# Review of a minibinder against a Coriobacteriia CRM domain-containing protein

The target was a CRM domain-containing protein from Coriobacteriia.

Target sequence: MALTGAQVKQLRSMAHHLNPAIIIGKSDINEGTVEQTVAYLEKHELVKCSVLDGSSLSAREAAEELAERCHAEVVQVIGRKFSLYRESSRKDIEKIKLV

Starting binder sequence: SEELEKAAREIQHYLDDAKDYAQAGEQSEDDVLNNRDYVEDQHENFEAFVEFVRTEFPELLEQAEEAFAVHKAGVAKFRARAAEVRRRRAARNQ

Modelled complex:
């Protein structure tokens, strides 16, 4: 389910206002990381993540791995941060209205 | 007030982004080019936000101007790398 260029631009703008909710450090990405990310995406649909210097992963590598394991879309990889999007299955949240 | 605190947080978000821009220039050529429009938009947005702070929250102006100087330096590093990538690609297409 691919995002359009306009949708990606929308989500990047929204992600600017976020603090990193997922921090990837020397343990890289483990099952706890995946579970935490999925839970955040189910509630908020958009997540900003930060990759610390202790990680063996580049930000691109981390984004691609976490997105794959969470069934999410990569919105942006910039510097040591990346953002992911996944439409929530929940009906009780305020969902992002993609353009 | 909540509005003042929100403005201060926005200044901090822009300042944090500056570190990302310097590092973004070291990403792959595709990532550099894909981030160009975003970095330029954020630079324009922060410049406009500093003017907003000047009128609405003058007590934050010194903080905003200091953060903008750091942000501008990060943008300048990114621009230099992006220009090099564009030049390199233009040479390959000749």
């Amino acid at each position: 389910m691919a995002l359009t260029g306009a949708q990606v631009k929308q989500l990047r703008s929204m992600a600017h206002h976020l603090n990193p909710a997922i921090i990837i450090g020397k343990s890289d990405i483990n099952e706890g990381t995946v579970e935490q990310t999925v839970a955040y995406l189910e509630k908020h649909e958009l997540v900003k993540c930060s990759v610390l210097d202790g990680s063996s992963l580049s930000a691109r590598e981390a984004a691609e791995e976490l997105a794959e394991r969470c069934h999410a879309e990569v919105v942006q990889v910039i510097g040591r941060k990346f953002s992911l999007y996944r439409e929530s299955s929940r009906k009780d949240i305020e969902k992002i209205k993609l353009v | 007030s909540e509005e003042l605190e929100k403005a201060a947080r926005e200044i901090q978000h822009y300042l944090d982004d500056a570190k990302d821009y310097a590092q973004a220039g070291e990403q792959s050529e595709d990532d550099v080019l894909n981030n160009r429009d975003y970095v330029e938009d954020q630079h324009e947005n922060f410049e406009a936000f500093v003017e907003f702070v000047r009128t609405e929250f003058p007590e934050l102006l010194e903080q905003a101007e200091e953060a903008f100087a750091v942000h501008k330096a990060g943008v300048a590093k990114f621009r230099a790398r992006a220009a090099e990538v564009r030049r390199r690609r233009a040479a390959r297409n000749q």

Nothing was measured experimentally; all structures and binding effects were computational predictions.

Candidate 1. Carrying A24Y, the binder formed a stronger predicted interaction with the target than the starting design, the initial reference. In binder helix 1, Ala24 had rested against target Ile78, whereas Tyr24 made no lasting contact. Elsewhere, binder Glu26 gained a salt bridge to target Arg80, binder Asp31 settled against target Val77, and binder Asn35 hydrogen-bonded to target Gln76. The benefit may therefore have come indirectly, from a shift in how the binder sat. This candidate became the reference.

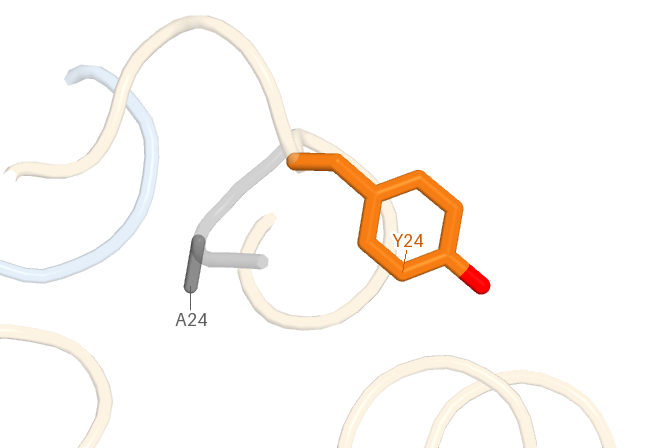
A24Y with the old binder overlaid on the new pose, the old side chain in gray and the new in orange; target residues, otherwise blue, were too distant to draw. The close-ups each come from a single predicted structure, whose polar contacts are dashed; the text goes by what most predictions agree on, which may be fewer bonds.

Candidate 2. Q42A was flagged for a predicted loss of affinity. Gln42, in binder helix 2, had hydrogen-bonded to target His16. Alanine, short and without a polar tip, held no stable contact there, so the missing bond was the likely cost. The reference kept Gln42.

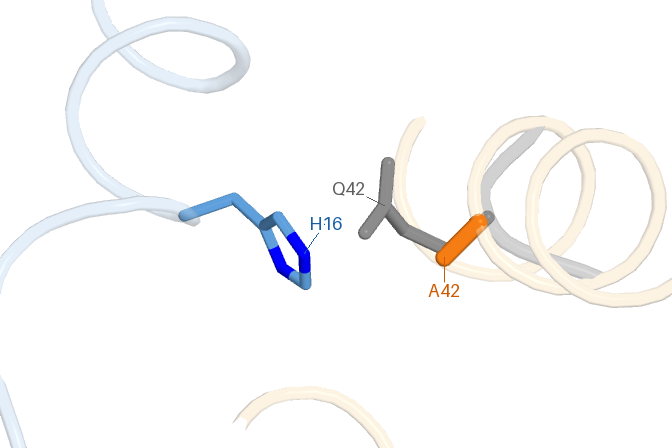
Q42A on the binder, shown with target His16.

Candidate 3. For the D20T variant, the interface was predicted to bind far worse than that of the reference. Asp20, in binder helix 1, had lain against target Ile78 and Lys81 and formed a salt bridge with the lysine. The variant could not be placed on the target with confidence, so its contacts were unknown. Removing the negative charge that paired with target Lys81 was a plausible cause. The edit was dropped.

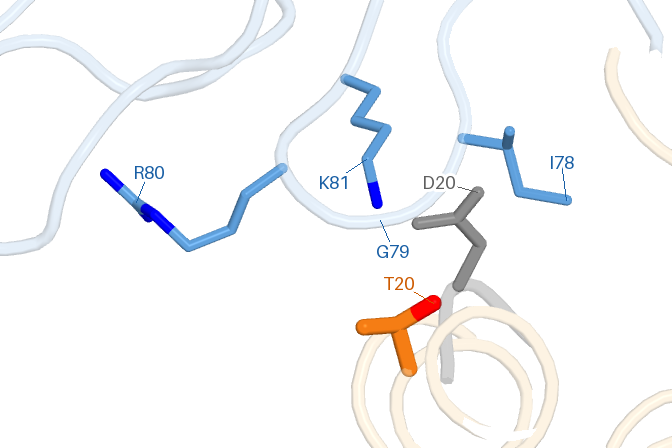
D20T, shown with target Ile78, Gly79, Arg80 and Lys81.

Candidate 4. When N34D was introduced, the computed verdict for binding was improvement. Asn34, in binder helix 2, had hydrogen-bonded to target Arg12 through its backbone, while Asp34 engaged the same arginine in a salt bridge. Since the two side chains are nearly the same size, the gain probably came from the complementary charge. The edit was carried forward in the new reference.

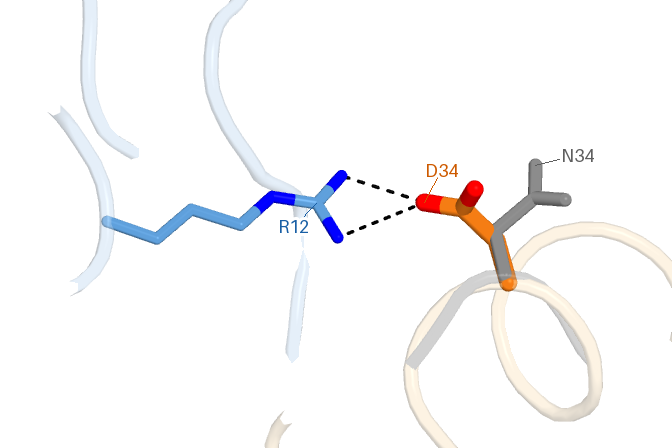
N34D on the binder, shown with target Arg12.

Candidate 5. Of the reference and the D34R variant, the better predicted binder was the reference, by a wide margin. The salt bridge to target Arg12 disappeared, and binder Arg34 placed its positive charge near target Arg60. Binder Gln23 also stopped packing against target Arg80, and binder Gln27 lost its hydrogen bond to the backbone of target Gly79. Repulsion from this basic patch may have unsettled the wider interface. Asp34 stayed.

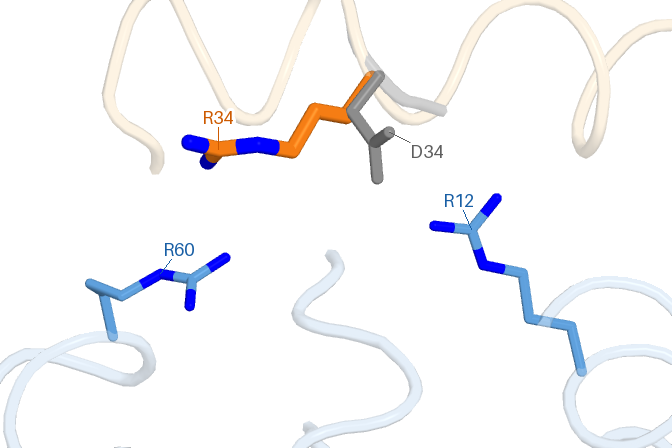
D34R, shown with target Arg12 and Arg60.

Candidate 6. Q23T was predicted to be roughly binding-neutral. Gln23, in binder helix 1, had leaned on target Arg80 and hydrogen-bonded to its backbone. Thr23 gave up that bond but fitted against both Gly79 and Arg80 of the target loop. Either the bond was worth little or the new packing made up for it. The reference was unchanged.

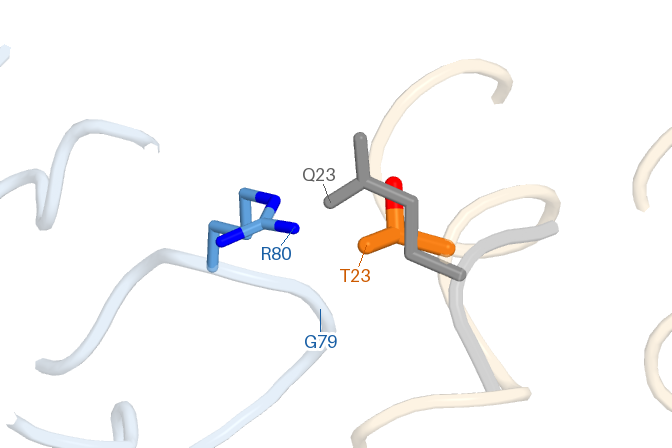
Q23T, shown with target Gly79 and Arg80.

Candidate 7. Carrying Q42Y, the binder formed a far weaker modelled interaction than the reference did. Binder Tyr42 packed against target His16 in place of the glutamine's hydrogen bond, and binder His13 also came to rest on that histidine. Meanwhile, binder Glu10 and Gln23 lost their hydrogen bonds to target His16 and the Arg80 backbone, respectively, and binder Asp20 came away from target Ile78. The bulky ring seemed both to remove a useful bond and to disturb other contacts. It was not kept.

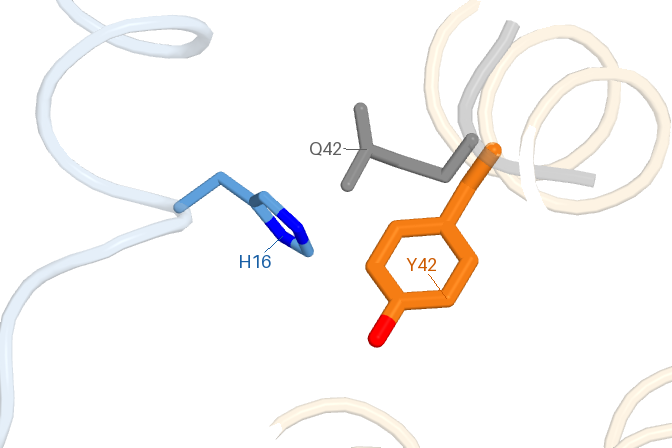
Q42Y on the binder, shown with target His16.

Candidate 8. D17T was flagged for a large predicted loss of affinity. Asp17, in binder helix 1, had hydrogen-bonded to target His16, which Thr17 only grazed. The bond from binder Glu10 to that histidine vanished too. A neutral, branched side chain was apparently a poor substitute for a carboxylate beside the imidazole ring, and the reference stood.

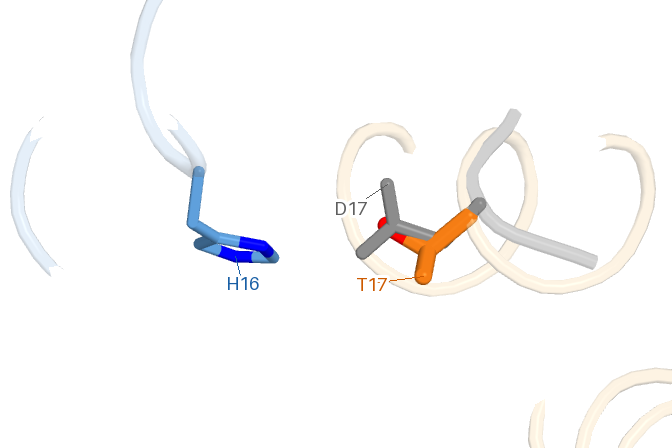
D17T on the binder, shown with target His16.

Candidate 9. For the D31E variant, the computed interface bound far worse. Like Asp31 before it, Glu31 in binder helix 2 formed a salt bridge with target Arg60 and touched target Val77, and it added packing against the arginine. The only contact lost was the packing of binder Gln23 against target Arg80. These changes did not explain so large a drop, though the longer side chain may have fitted the spacing poorly. Asp31 was retained.

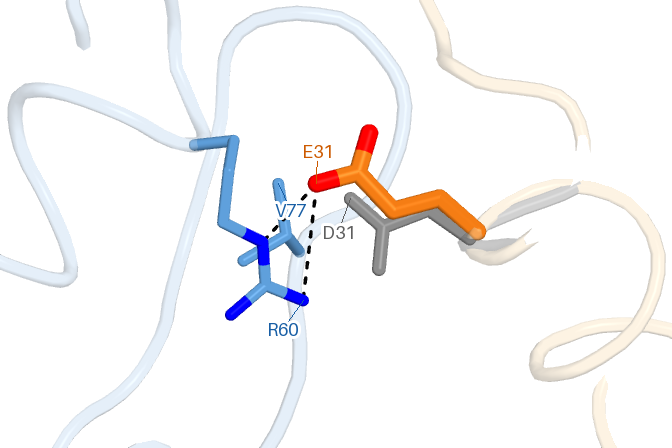
D31E, shown with target Arg60 and Val77.

Candidate 10. When D17E was introduced, the predicted verdict for binding was improvement. Binder Glu17 preserved the hydrogen bond to target His16 and also packed against it. The extra methylene probably allowed fuller contact while keeping the negative charge. The same lengthening had been harmful at binder position 31, so the preferred reach seemed specific to each site. This candidate became the reference.

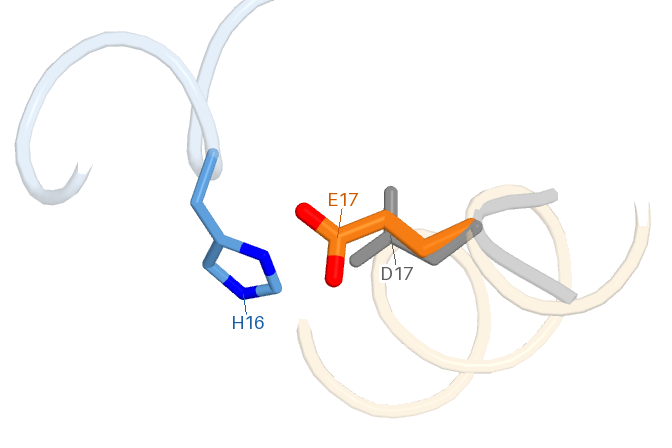
D17E on the binder, shown with target His16.

Candidate 11. Of the reference and the A18G+Q27M+E44K variant, the better predicted binder was the variant. Gln27, in the loop between binder helices 1 and 2, had hydrogen-bonded to the backbone of target Val77 and Gly79 while lying against Ile78 and Gly79. Met27 kept only the packing, for which a flexible nonpolar side chain is well suited. Binder positions 18 and 44 had no persistent target contact before or after, and binder Asp20 and Tyr38 both lost contact with target Ile78. The contacts did not account for the gain, and no single edit could be credited. All three entered the reference.

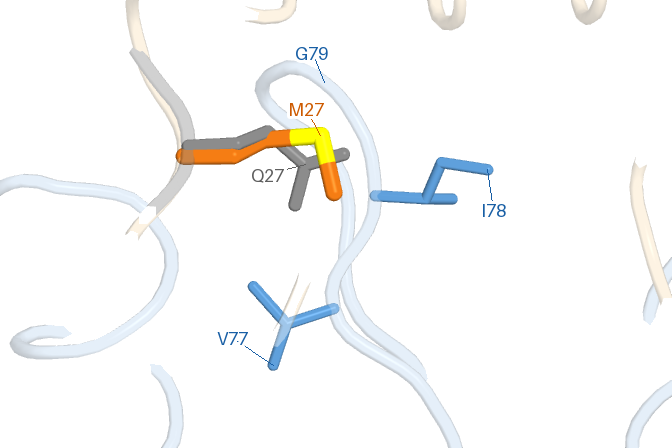
Q27M, shown with target Val77, Ile78 and Gly79.

Candidate 12. E17Q was a large loss for predicted binding. Binder Gln17 still hydrogen-bonded to target His16 but no longer packed against it, while binder Tyr38 regained contact with target Ile78. Glutamine has about the reach of glutamate without the charge, which suggested that the carboxylate itself mattered. An acid can bond more strongly to histidine than an amide can, particularly if the ring is protonated. Glu17 stayed.

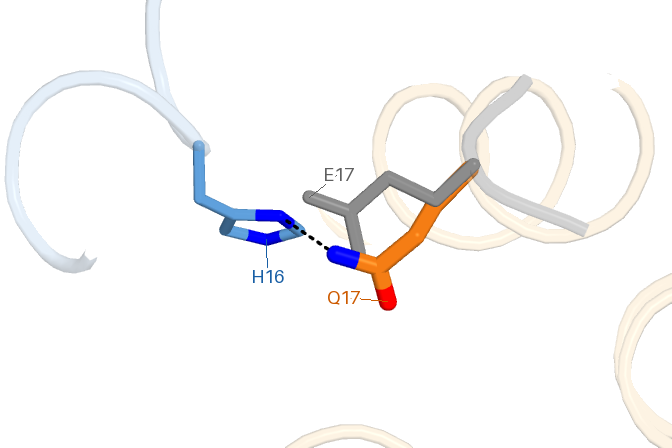
E17Q on the binder, shown with target His16.

Candidate 13. Carrying Q42L, the binder formed a weaker predicted interaction than the reference did. Binder Leu42 sat against target His16 but could not hydrogen-bond to it, and renewed contact between binder Tyr38 and target Ile78 did not make up the difference. Alanine, tyrosine and leucine had each lost the bond and fared worse, suggesting that packing could not replace it. Gln42 remained.

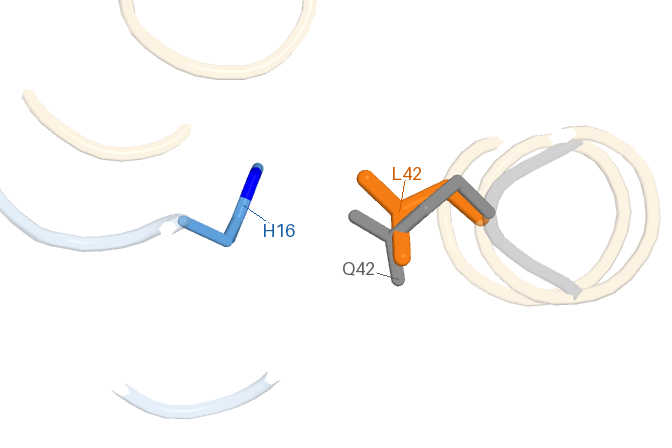
Q42L on the binder, shown with target His16.

Candidate 14. L4A was flagged as making little difference to predicted affinity. Neither leucine nor alanine at this position, near the start of binder helix 1, made sustained contact with the target, which fitted the result. The edit was not adopted.

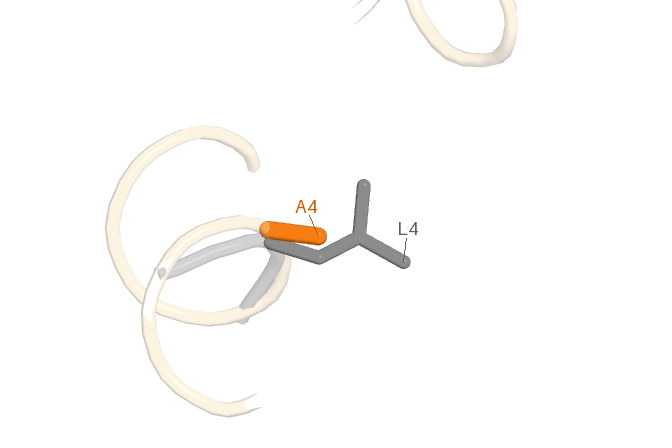
L4A on the binder, with no target residue near enough to draw.

Candidate 15. For the Y14T variant, the interface was predicted to bind worse. Tyr14, in binder helix 1, had packed against target His16, which the smaller Thr14 scarcely reached. Binder His13 also traded its hydrogen bond to the backbone of target His17 for one to target Asn19. The aromatic ring probably offered a broad surface that threonine could not supply. The reference kept Tyr14.

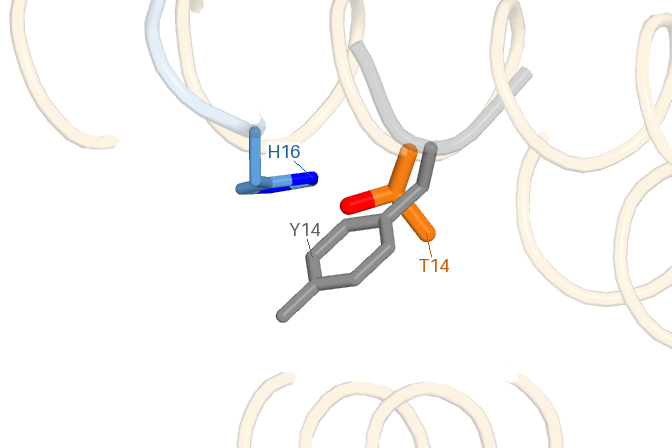
Y14T on the binder, shown with target His16.

Candidate 16. When E17D+Q23L+K44A was introduced, the computed verdict for binding was impairment. Binder Asp17 kept the hydrogen bond to target His16 but lost the packing. Binder Leu23 lay against target Arg80 as glutamine had, and position 44 still made no stable contact. Binder His13 switched its hydrogen bond from the target's His17 backbone to Asn19, and binder Tyr38 regained target Ile78. Candidate 10 made the shorter acid at position 17 a likely contributor, but the effects could not be separated here. None of these edits was kept.

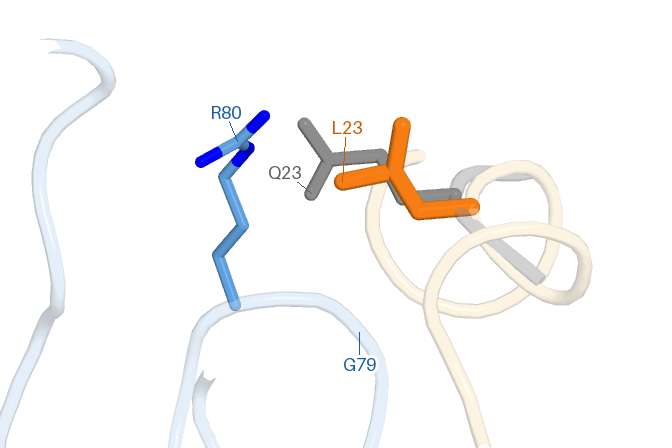
Q23L, shown with target Gly79 and Arg80.

The best design overall was candidate 11, which carried D17E+A18G+A24Y+Q27M+N34D+E44K. It was predicted to bind far better than the starting design, and its interface was modelled with confidence.

Final binder sequence: SEELEKAAREIQHYLDEGKDYAQYGEMSEDDVLDNRDYVEDQHKNFEAFVEFVRTEFPELLEQAEEAFAVHKAGVAKFRARAAEVRRRRAARNQ

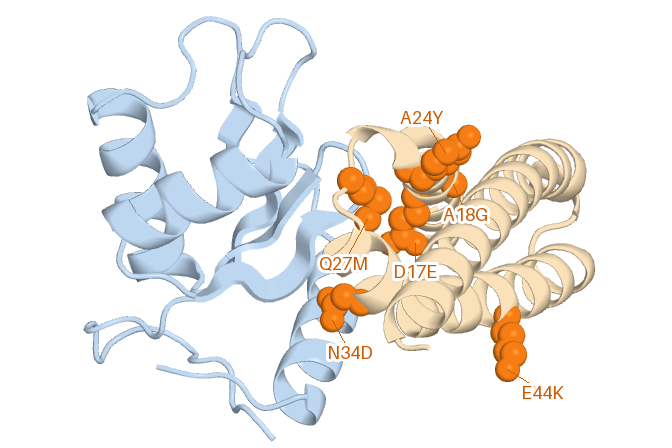
The whole final complex, with the target in pale blue, the binder in pale orange and the side chains that differ from the start as orange spheres.

Against this target, the predictions favored acidic side chains facing its basic residues: binder Asp20 at target Lys81, Asp31 at Arg60 and Asp34 at Arg12. Binder Glu26 paired similarly with target Arg80 but was never edited. Around target His16, they favored a long acid at binder position 17, a hydrogen-bonding glutamine at 42 and the tyrosine ring at 14.

Binder Tyr21, Met27, Asn35 and Tyr38 covered the target stretch from Gln76 to Gly79, and binder Glu10 and His13 engaged target His16 and His17, although none of these was tested alone. Tyrosine was favored at binder position 24 despite having no lasting contact, while position 23 tolerated threonine and position 4 alanine.

The predictions argued against a positive charge at binder position 34, neutral replacements for the acids at 17 and 20, a longer acid at 31, a small residue at 14, and side chains at 42 that gave up the hydrogen bond to target His16.